Target, a DUF4082 domain-containing protein from Flavobacteriaceae (possibly a single domain of it): MKAQKLIKALLLLAIVLSSCSKKDDDIITEIPSQYPMKSLIESGYIGLQNTMVDWEFIKEVGYRFKTFKSGSITSLGIRIPNNGEYRVTLFNADTEEVLVTKYITSTSGLLSYEEIDPINIQSGVAYFVSVNTNNFYTFNDSGNTIFPVEIGDVLITNSGSSTGNNINQLMPSLGSNTYFIGMVDVKFKASN

Starting nanobody: EVQLVESGGGLVQPGGSLRLSCAASGYFVGGFDDGWYRQAPGKGREFVAAIDDEGSTLYADSVKGRFTISRDNSKNTVYLQMNSLRAEDTAVYYCAALLLTGPARIYWGQGTQVTVSS

Here is the predicted structure of the unmutated complex.
Amino acid sequence: MKAQKLIKALLLLAIVLSSCSKKDDDIITEIPSQYPMKSLIESGYIGLQNTMVDWEFIKEVGYRFKTFKSGSITSLGIRIPNNGEYRVTLFNADTEEVLVTKYITSTSGLLSYEEIDPINIQSGVAYFVSVNTNNFYTFNDSGNTIFPVEIGDVLITNSGSSTGNNINQLMPSLGSNTYFIGMVDVKFKASN
Amino acid sequence: EVQLVESGGGLVQPGGSLRLSCAASGYFVGGFDDGWYRQAPGKGREFVAAIDDEGSTLYADSVKGRFTISRDNSKNTVYLQMNSLRAEDTAVYYCAALLLTGPARIYWGQGTQVTVSS
Repeated sequence: MKAQKLIKALLLLAIVLSSCSKKDDDIITEIPSQYPMKSLIESGYIGLQNTMVDWEFIKEVGYRFKTFKSGSITSLGIRIPNNGEYRVTLFNADTEEVLVTKYITSTSGLLSYEEIDPINIQSGVAYFVSVNTNNFYTFNDSGNTIFPVEIGDVLITNSGSSTGNNINQLMPSLGSNTYFIGMVDVKFKASN
Repeated sequence: EVQLVESGGGLVQPGGSLRLSCAASGYFVGGFDDGWYRQAPGKGREFVAAIDDEGSTLYADSVKGRFTISRDNSKNTVYLQMNSLRAEDTAVYYCAALLLTGPARIYWGQGTQVTVSS
């Protein structure tokens, strides 16, 4: 009898704690952030180990994407082989308007994200994220199509690059569905 | 298949001239970047000259004013005109191309020997 009353008291206390935890959950309205290109690499869909370009002319390289939900971009990221500071740009892909510019330091070929003032983006609108660099990782899957690809709430439609020595802040004009050029990324947080 | 084939190397006296050619196949010259590198005995490969799809050029300091990179799109060929040659220009010269369509990588030719000697 004493153990059964103690168990009932513990269950009632657990119910009260669950109610308080539920109120804390209502206060915590965080939607997980998404890192589309990082997620593709971590899943093994994109491999970086086998190819690196180190060239003389500067390129603008990155990817075009849409989201299935409206939200914001809260960081930009790079993974570049050589140490340095690199210009990273988010464009509206239809208008080619520069939405944000961030200079990001790459060290020892490590992945690095930097916070930005949040940029609102709309579901179904095309954007392009790029890095200005003469050195970058590449990947192809034996000539197979790798884009478009869905990952979370993001559709990456294609990779892209400039064709010449592009020191200007111009959106890449050359697209590819069969290979990845340059590790650049966004941190996307859906609203809801 | 992308291929780069160098020609025009040889033995030349100091102060002489040579013109290297790089015949390209599997892509169109003038749509991408092309370049020349060289490797002297016991040294690493070093940059010589490059040209982009718009005709902008870069040169190593050691060759500026003596070497000229150019191309002829109708012949799908890249050139390196080498004037006022010096003994330190002795090397194997490699044609290179950066392609951003197809496999995105740097392609290399087999090399051609240039020897500058009295």

The modelled site spanned strands and loops of the target, with the aromatic W55 and F57 lying among the charged E56 and K59. The nanobody's CDR1 met target W55, F57 and K59, CDR2 reached from E56 and F57 to the loop around T163 and N165, and CDR3 covered V53, W55, T138, Y179 and I181. Framework residues Y37 and F47 rested against target E56.

All structures and binding outcomes here were computed, and none was measured. Numbering runs sequentially along each chain rather than by an antibody scheme. Every change was made in the nanobody, on the working design, meaning the best so far.

## Round 1

G35P+T101Q+I106K was far less likely to bind, by the model, and gave no reliable pose. I106 in CDR3 had lain against target V53 and W55, a nonpolar surface where a charged lysine plausibly fitted poorly. G35 and T101 had only grazed the target, though proline could also have strained the backbone at the end of CDR1.

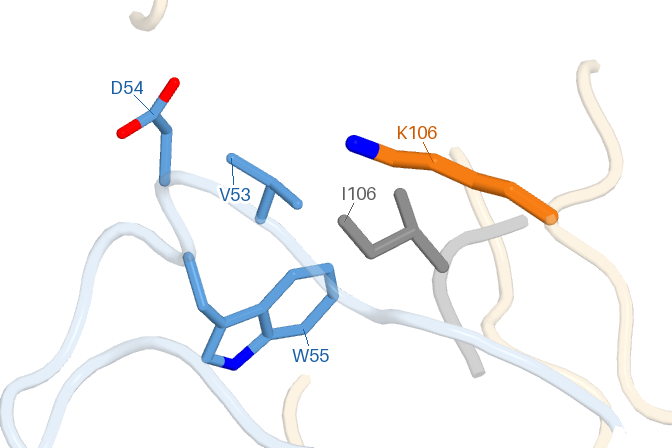
I106K near target V53, D54 and W55, with the old side chain gray, the new one orange and target residues blue. Only one of the repeated predictions is pictured each time, with dashes for its possible hydrogen bonds; the discussion ignores those that don't recur across predictions.

## Round 2

D52S+L58M+A104Q was expected to be a much weaker binder, with no dependable placement. In CDR2, D52 had touched target F57 and hydrogen-bonded to the N165 backbone, while L58 covered target E56 and F57. CDR3's small A104 had sat against target T138, Y179 and I181, where glutamine may have lacked room.

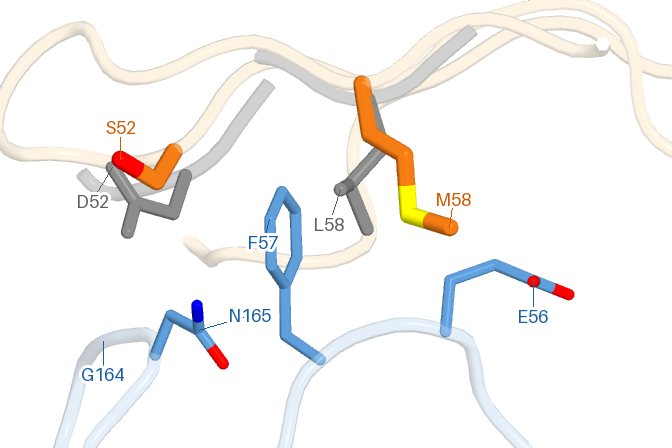
L58M+D52S laid onto the earlier pose, beside target E56, F57, G164 and N165.

## Round 3

By the score, D34E+A104D was far inferior, and its pose was uncertain. D34 in CDR1 had merely brushed target W55. A104 had made a backbone hydrogen bond to target T138, and aspartate there would press a charge toward target Y179 and I181, a possible cause of the loss.

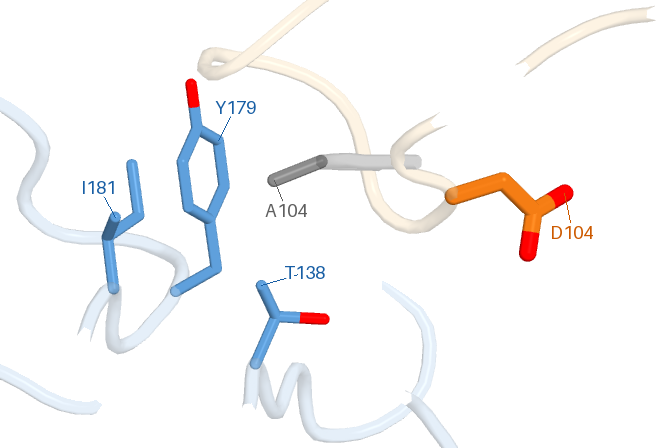
A104D laid onto the earlier pose, among target T138, Y179 and I181.

## Round 4

L100V+T101W, both in CDR3, was expected to be a weaker binder. V100 still touched target K59 but lacked the backbone hydrogen bond that L100 had made to target Y179. W101 reached target L174, G175 and S176, yet the added surface apparently did not make up for disturbing the loop.

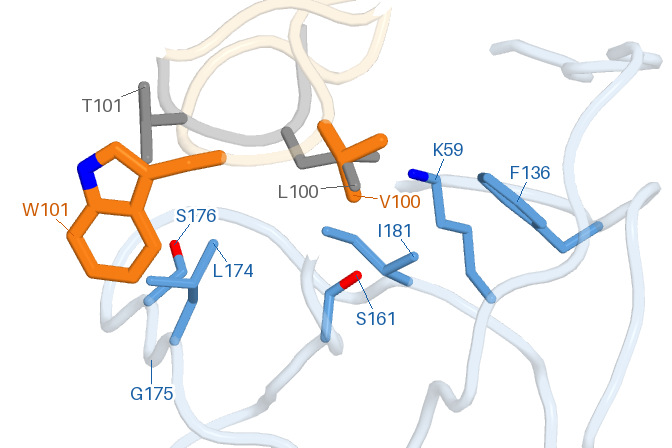
L100V+T101W with target K59, F136, S161, L174, G175, S176 and I181.

## Round 5

The model rated D33N+D34E far less likely to bind and could not place it reliably. D33 in CDR1 had formed a salt bridge with target K59, hydrogen-bonded to W55 and touched both W55 and F57. Asparagine keeps the shape but removes the charge, suggesting that the salt bridge mattered, although D34E could also have been responsible.

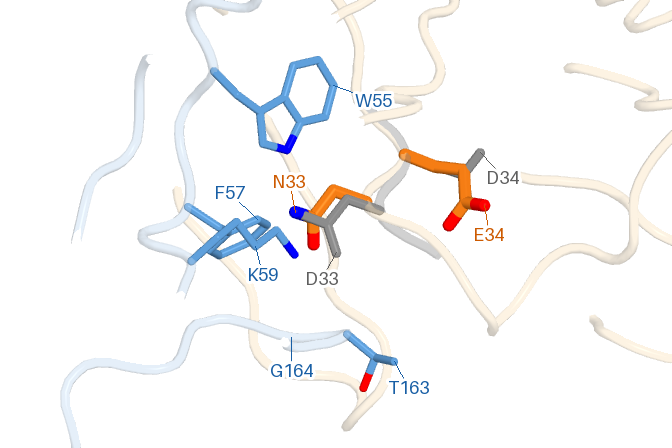
D33N+D34E laid onto the earlier pose, near target W55, F57 and K59.

## Round 6

I51R+L58F, in CDR2, was inferior by the score. Position 51 only skimmed target F57 with either side chain. F58 kept leucine's contact with target F57 but lost the one with E56, and the backbone bond from binder L100 to target Y179 also disappeared. A ring may have suited the acidic E56 poorly.

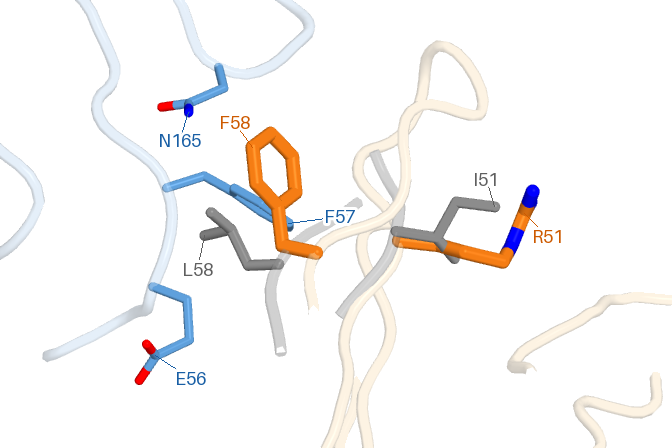
L58F+I51R beside target E56, F57 and N165.

## Round 7

With D53L+L98I, the nanobody was expected to be a far weaker binder and had no trustworthy pose. D53 in CDR2 had rested on the polar target T163, and L98 in CDR3 on target V53 and W55. Isoleucine is similarly hydrophobic but branches nearer the backbone, so either a shape mismatch at 98 or lost polarity at 53 could have been costly.

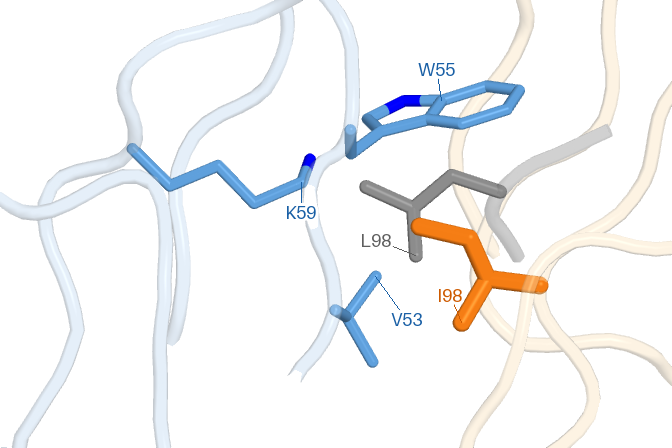
L98I near target V53, W55 and K59.

## Round 8

D33G+D34E came out far inferior by the score, without a convincing pose. Glycine removed the side chain that had paired with target K59 and bonded to W55. This agreed with a need for D33, but D34E was again present, so the two effects remained entangled.

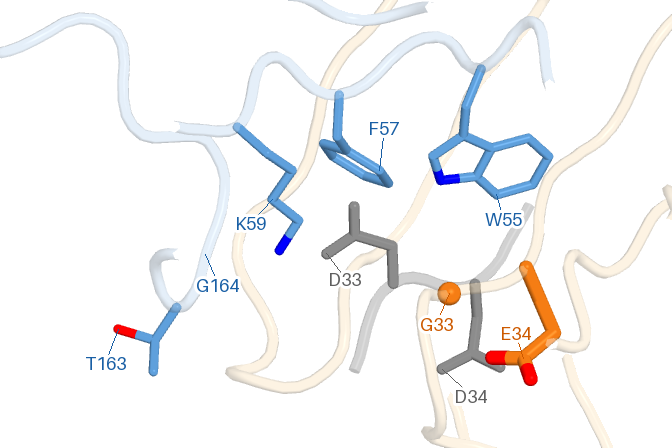
D33G+D34E near target W55, F57 and K59.

## Round 9

D53H+L98W was much less likely to bind, by the model, which found no reliable arrangement. Tryptophan may have overfilled the space L98 had occupied against target V53 and W55, while histidine removed the acid beside target T163. With round 7, this hinted that at least one position needed its original side chain.

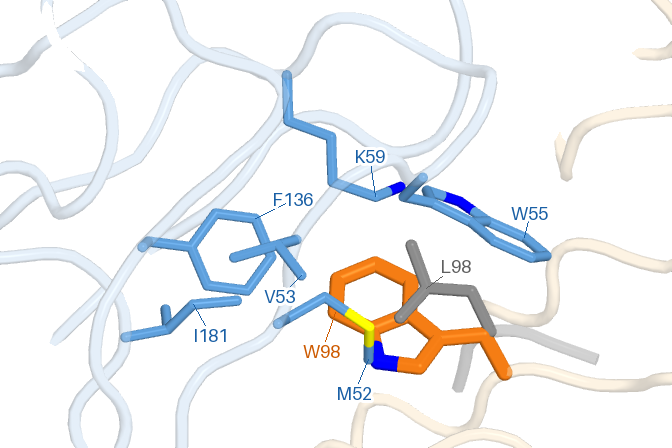
L98W among target V53, W55, K59, F136 and I181.

## Round 10

A far weaker binder was predicted for D52L+D53F+A104H, and its placement was uncertain. Two CDR2 acids facing the polar target loop at T163 and N165 became hydrophobic. Histidine also added bulk where A104 had fitted against target T138, Y179 and I181. Any of these could explain the result.

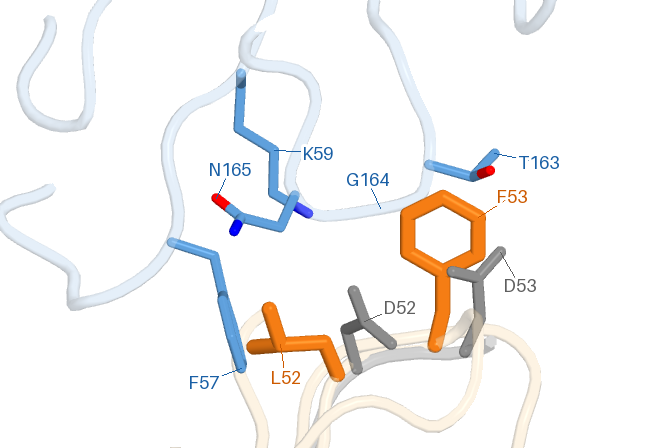
D53F+D52L laid onto the earlier pose, near target F57, T163, G164 and N165.

## Round 11

T101E+G102P lowered the modelled likelihood of binding. Both CDR3 positions had been at the fringe of target Y179; E101 stayed there, while P102 settled against it. The contacts did not explain the decline, though proline may have restricted a turn that needed glycine's flexibility.

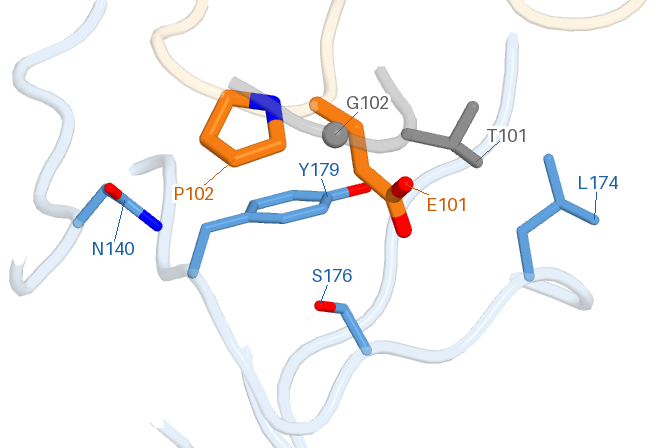
G102P+T101E with target N140, L174, S176 and Y179.

## Round 12

D52T+L58K was expected to be a stronger binder and became the working design, replacing the starting sequence. T52 gave up aspartate's hydrogen bond to the target N165 backbone but nestled against F57, G164 and N165. K58 kept contact with target F57 and added a salt bridge to E56 and a hydrogen bond to its backbone. Lysine plausibly suited this spot by offering a hydrocarbon stem to the ring and a charge to the acid. Binder L100 also gained contact with target S161.

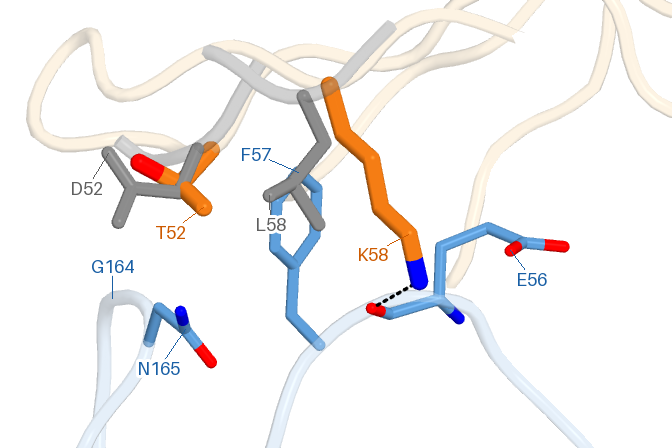
D52T+L58K beside target E56, F57, G164 and N165.

## Round 13

The score put A50V+T52G far below the working design, and no reliable pose emerged. A50 in CDR2 had fitted against target E56 and F57, where valine may have been too large. Glycine at 52 removed the side chain that had met target F57, G164 and N165.

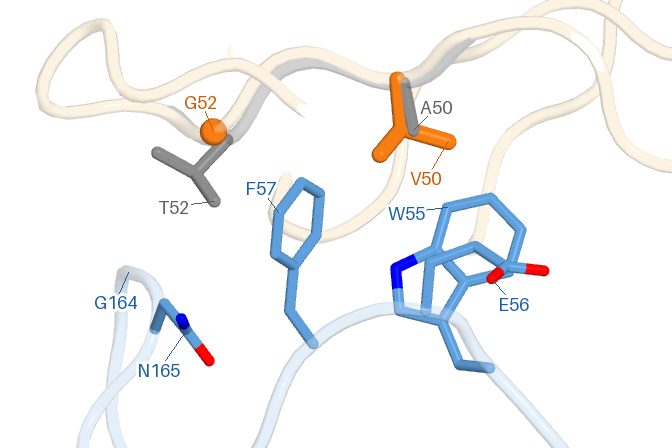
A50V+T52G laid onto the earlier pose, near target W55, E56, F57, G164 and N165.

## Round 14

D33Y+L100F was expected to be a much weaker binder, with no credible placement. Tyrosine could not replace the salt bridge from D33 to target K59. L100 had been surrounded by target K59, F136, S161 and I181, so a rigid ring there may have crowded the site and upset the backbone bond to target Y179.

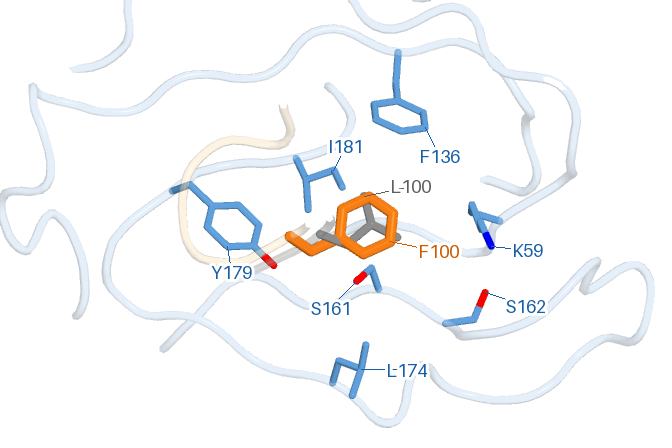
L100F laid onto the earlier pose, among target K59, F136, S161, Y179 and I181.

## Round 15

T101R+G102V was less likely to bind, by the model. In the working design, T101 made a backbone hydrogen bond to target Y179, which R101 lacked. V102 only brushed target N140, G143 and T178, and binder L100 lost target S161. The larger side chains seemed to have shifted the CDR3 tip.

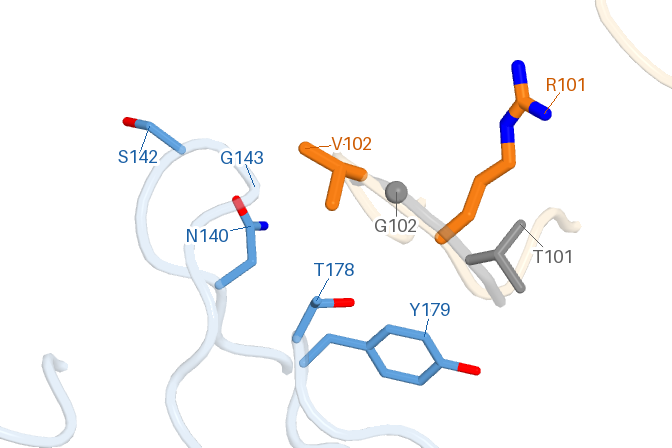
G102V+T101R near target N140, G143, T178 and Y179, with the old binder laid onto the new pose.

## Round 16

S56D+T57I was superior by the score and was carried forward. In CDR2, S56 had only grazed target F57, whereas D56 touched target N165 and hydrogen-bonded to its backbone, a natural role for a carboxylate. Binder I57 stayed marginal, like the threonine before it. The gain came although K58 lost its salt bridge to target E56, D33 its contact with target F57, and L100 its contact with target S161, so none of these appeared essential.

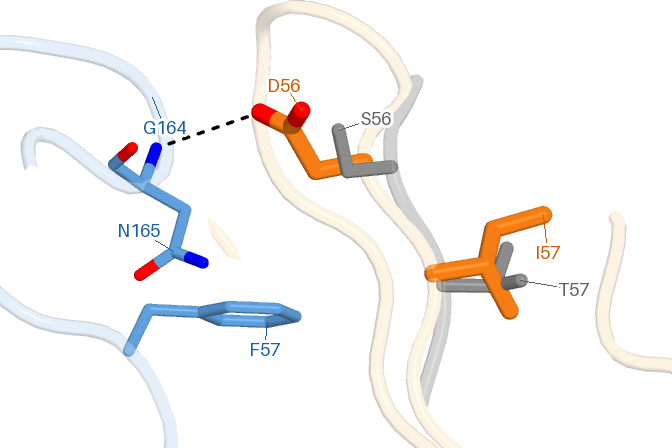
S56D+T57I beside target F57, G164 and N165.

## Round 17

F28P+F32L+D34V, all in CDR1, was expected to be a stronger binder and was kept. Positions 28 and 32 had no persistent target contact before or after, and V34, like D34, just skimmed target W55. Binder T101 gained contact with target L174. Direct contacts at the changed positions did not explain the improvement; a better-organized CDR1 was one possibility.

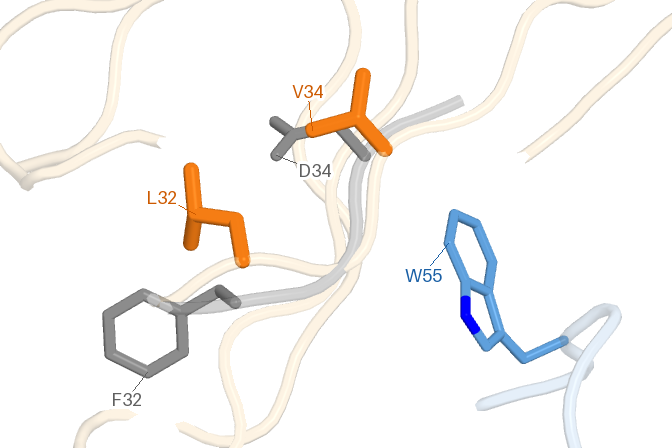
D34V+F32L near target W55.

## The final design

The round 17 design was the best overall: EVQLVESGGGLVQPGGSLRLSCAASGYPVGGLDVGWYRQAPGKGREFVAAITDEGDIKYADSVKGRFTISRDNSKNTVYLQMNSLRAEDTAVYYCAALLLTGPARIYWGQGTQVTVSS

It carried F28P+F32L+D34V+D52T+S56D+T57I+L58K, was far superior to the start by the score, and had a confidently predicted interface. CDR3 was unchanged, while binder D53 and E54 in CDR2 now hydrogen-bonded to the target G164 backbone and T163, respectively.

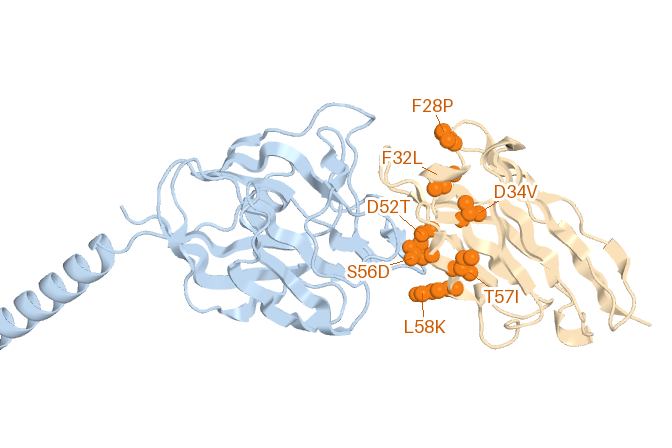
The final complex, with the target pale blue, the binder pale orange and side chains that differ from the start as orange spheres.

## What the predictions favored

No change was tested alone, so these preferences are inferences. The predictions favored aliphatic cover for target V53 and W55 from binder L98 and I106, with A96 also on W55, and an acid at binder 33 to pair with target K59. Around target E56 and F57, they favored a small A50, threonine at 52 and lysine at 58, alongside the untested framework residues Y37 and F47. The target's T163 to N165 loop suited the hydrogen-bonding acids at binder 53, 54 and 56.

In CDR3, they favored L100 against target K59 and F136, T101 and a flexible G102 at the tip, and a small A104, preserving the backbone bonds to target Y179 and T138. They argued against removing the charge at binder 33, putting a charge at 104 or 106, replacing D53 with a hydrophobic residue, and adding bulk at 50, 98, 100 to 102 or 104.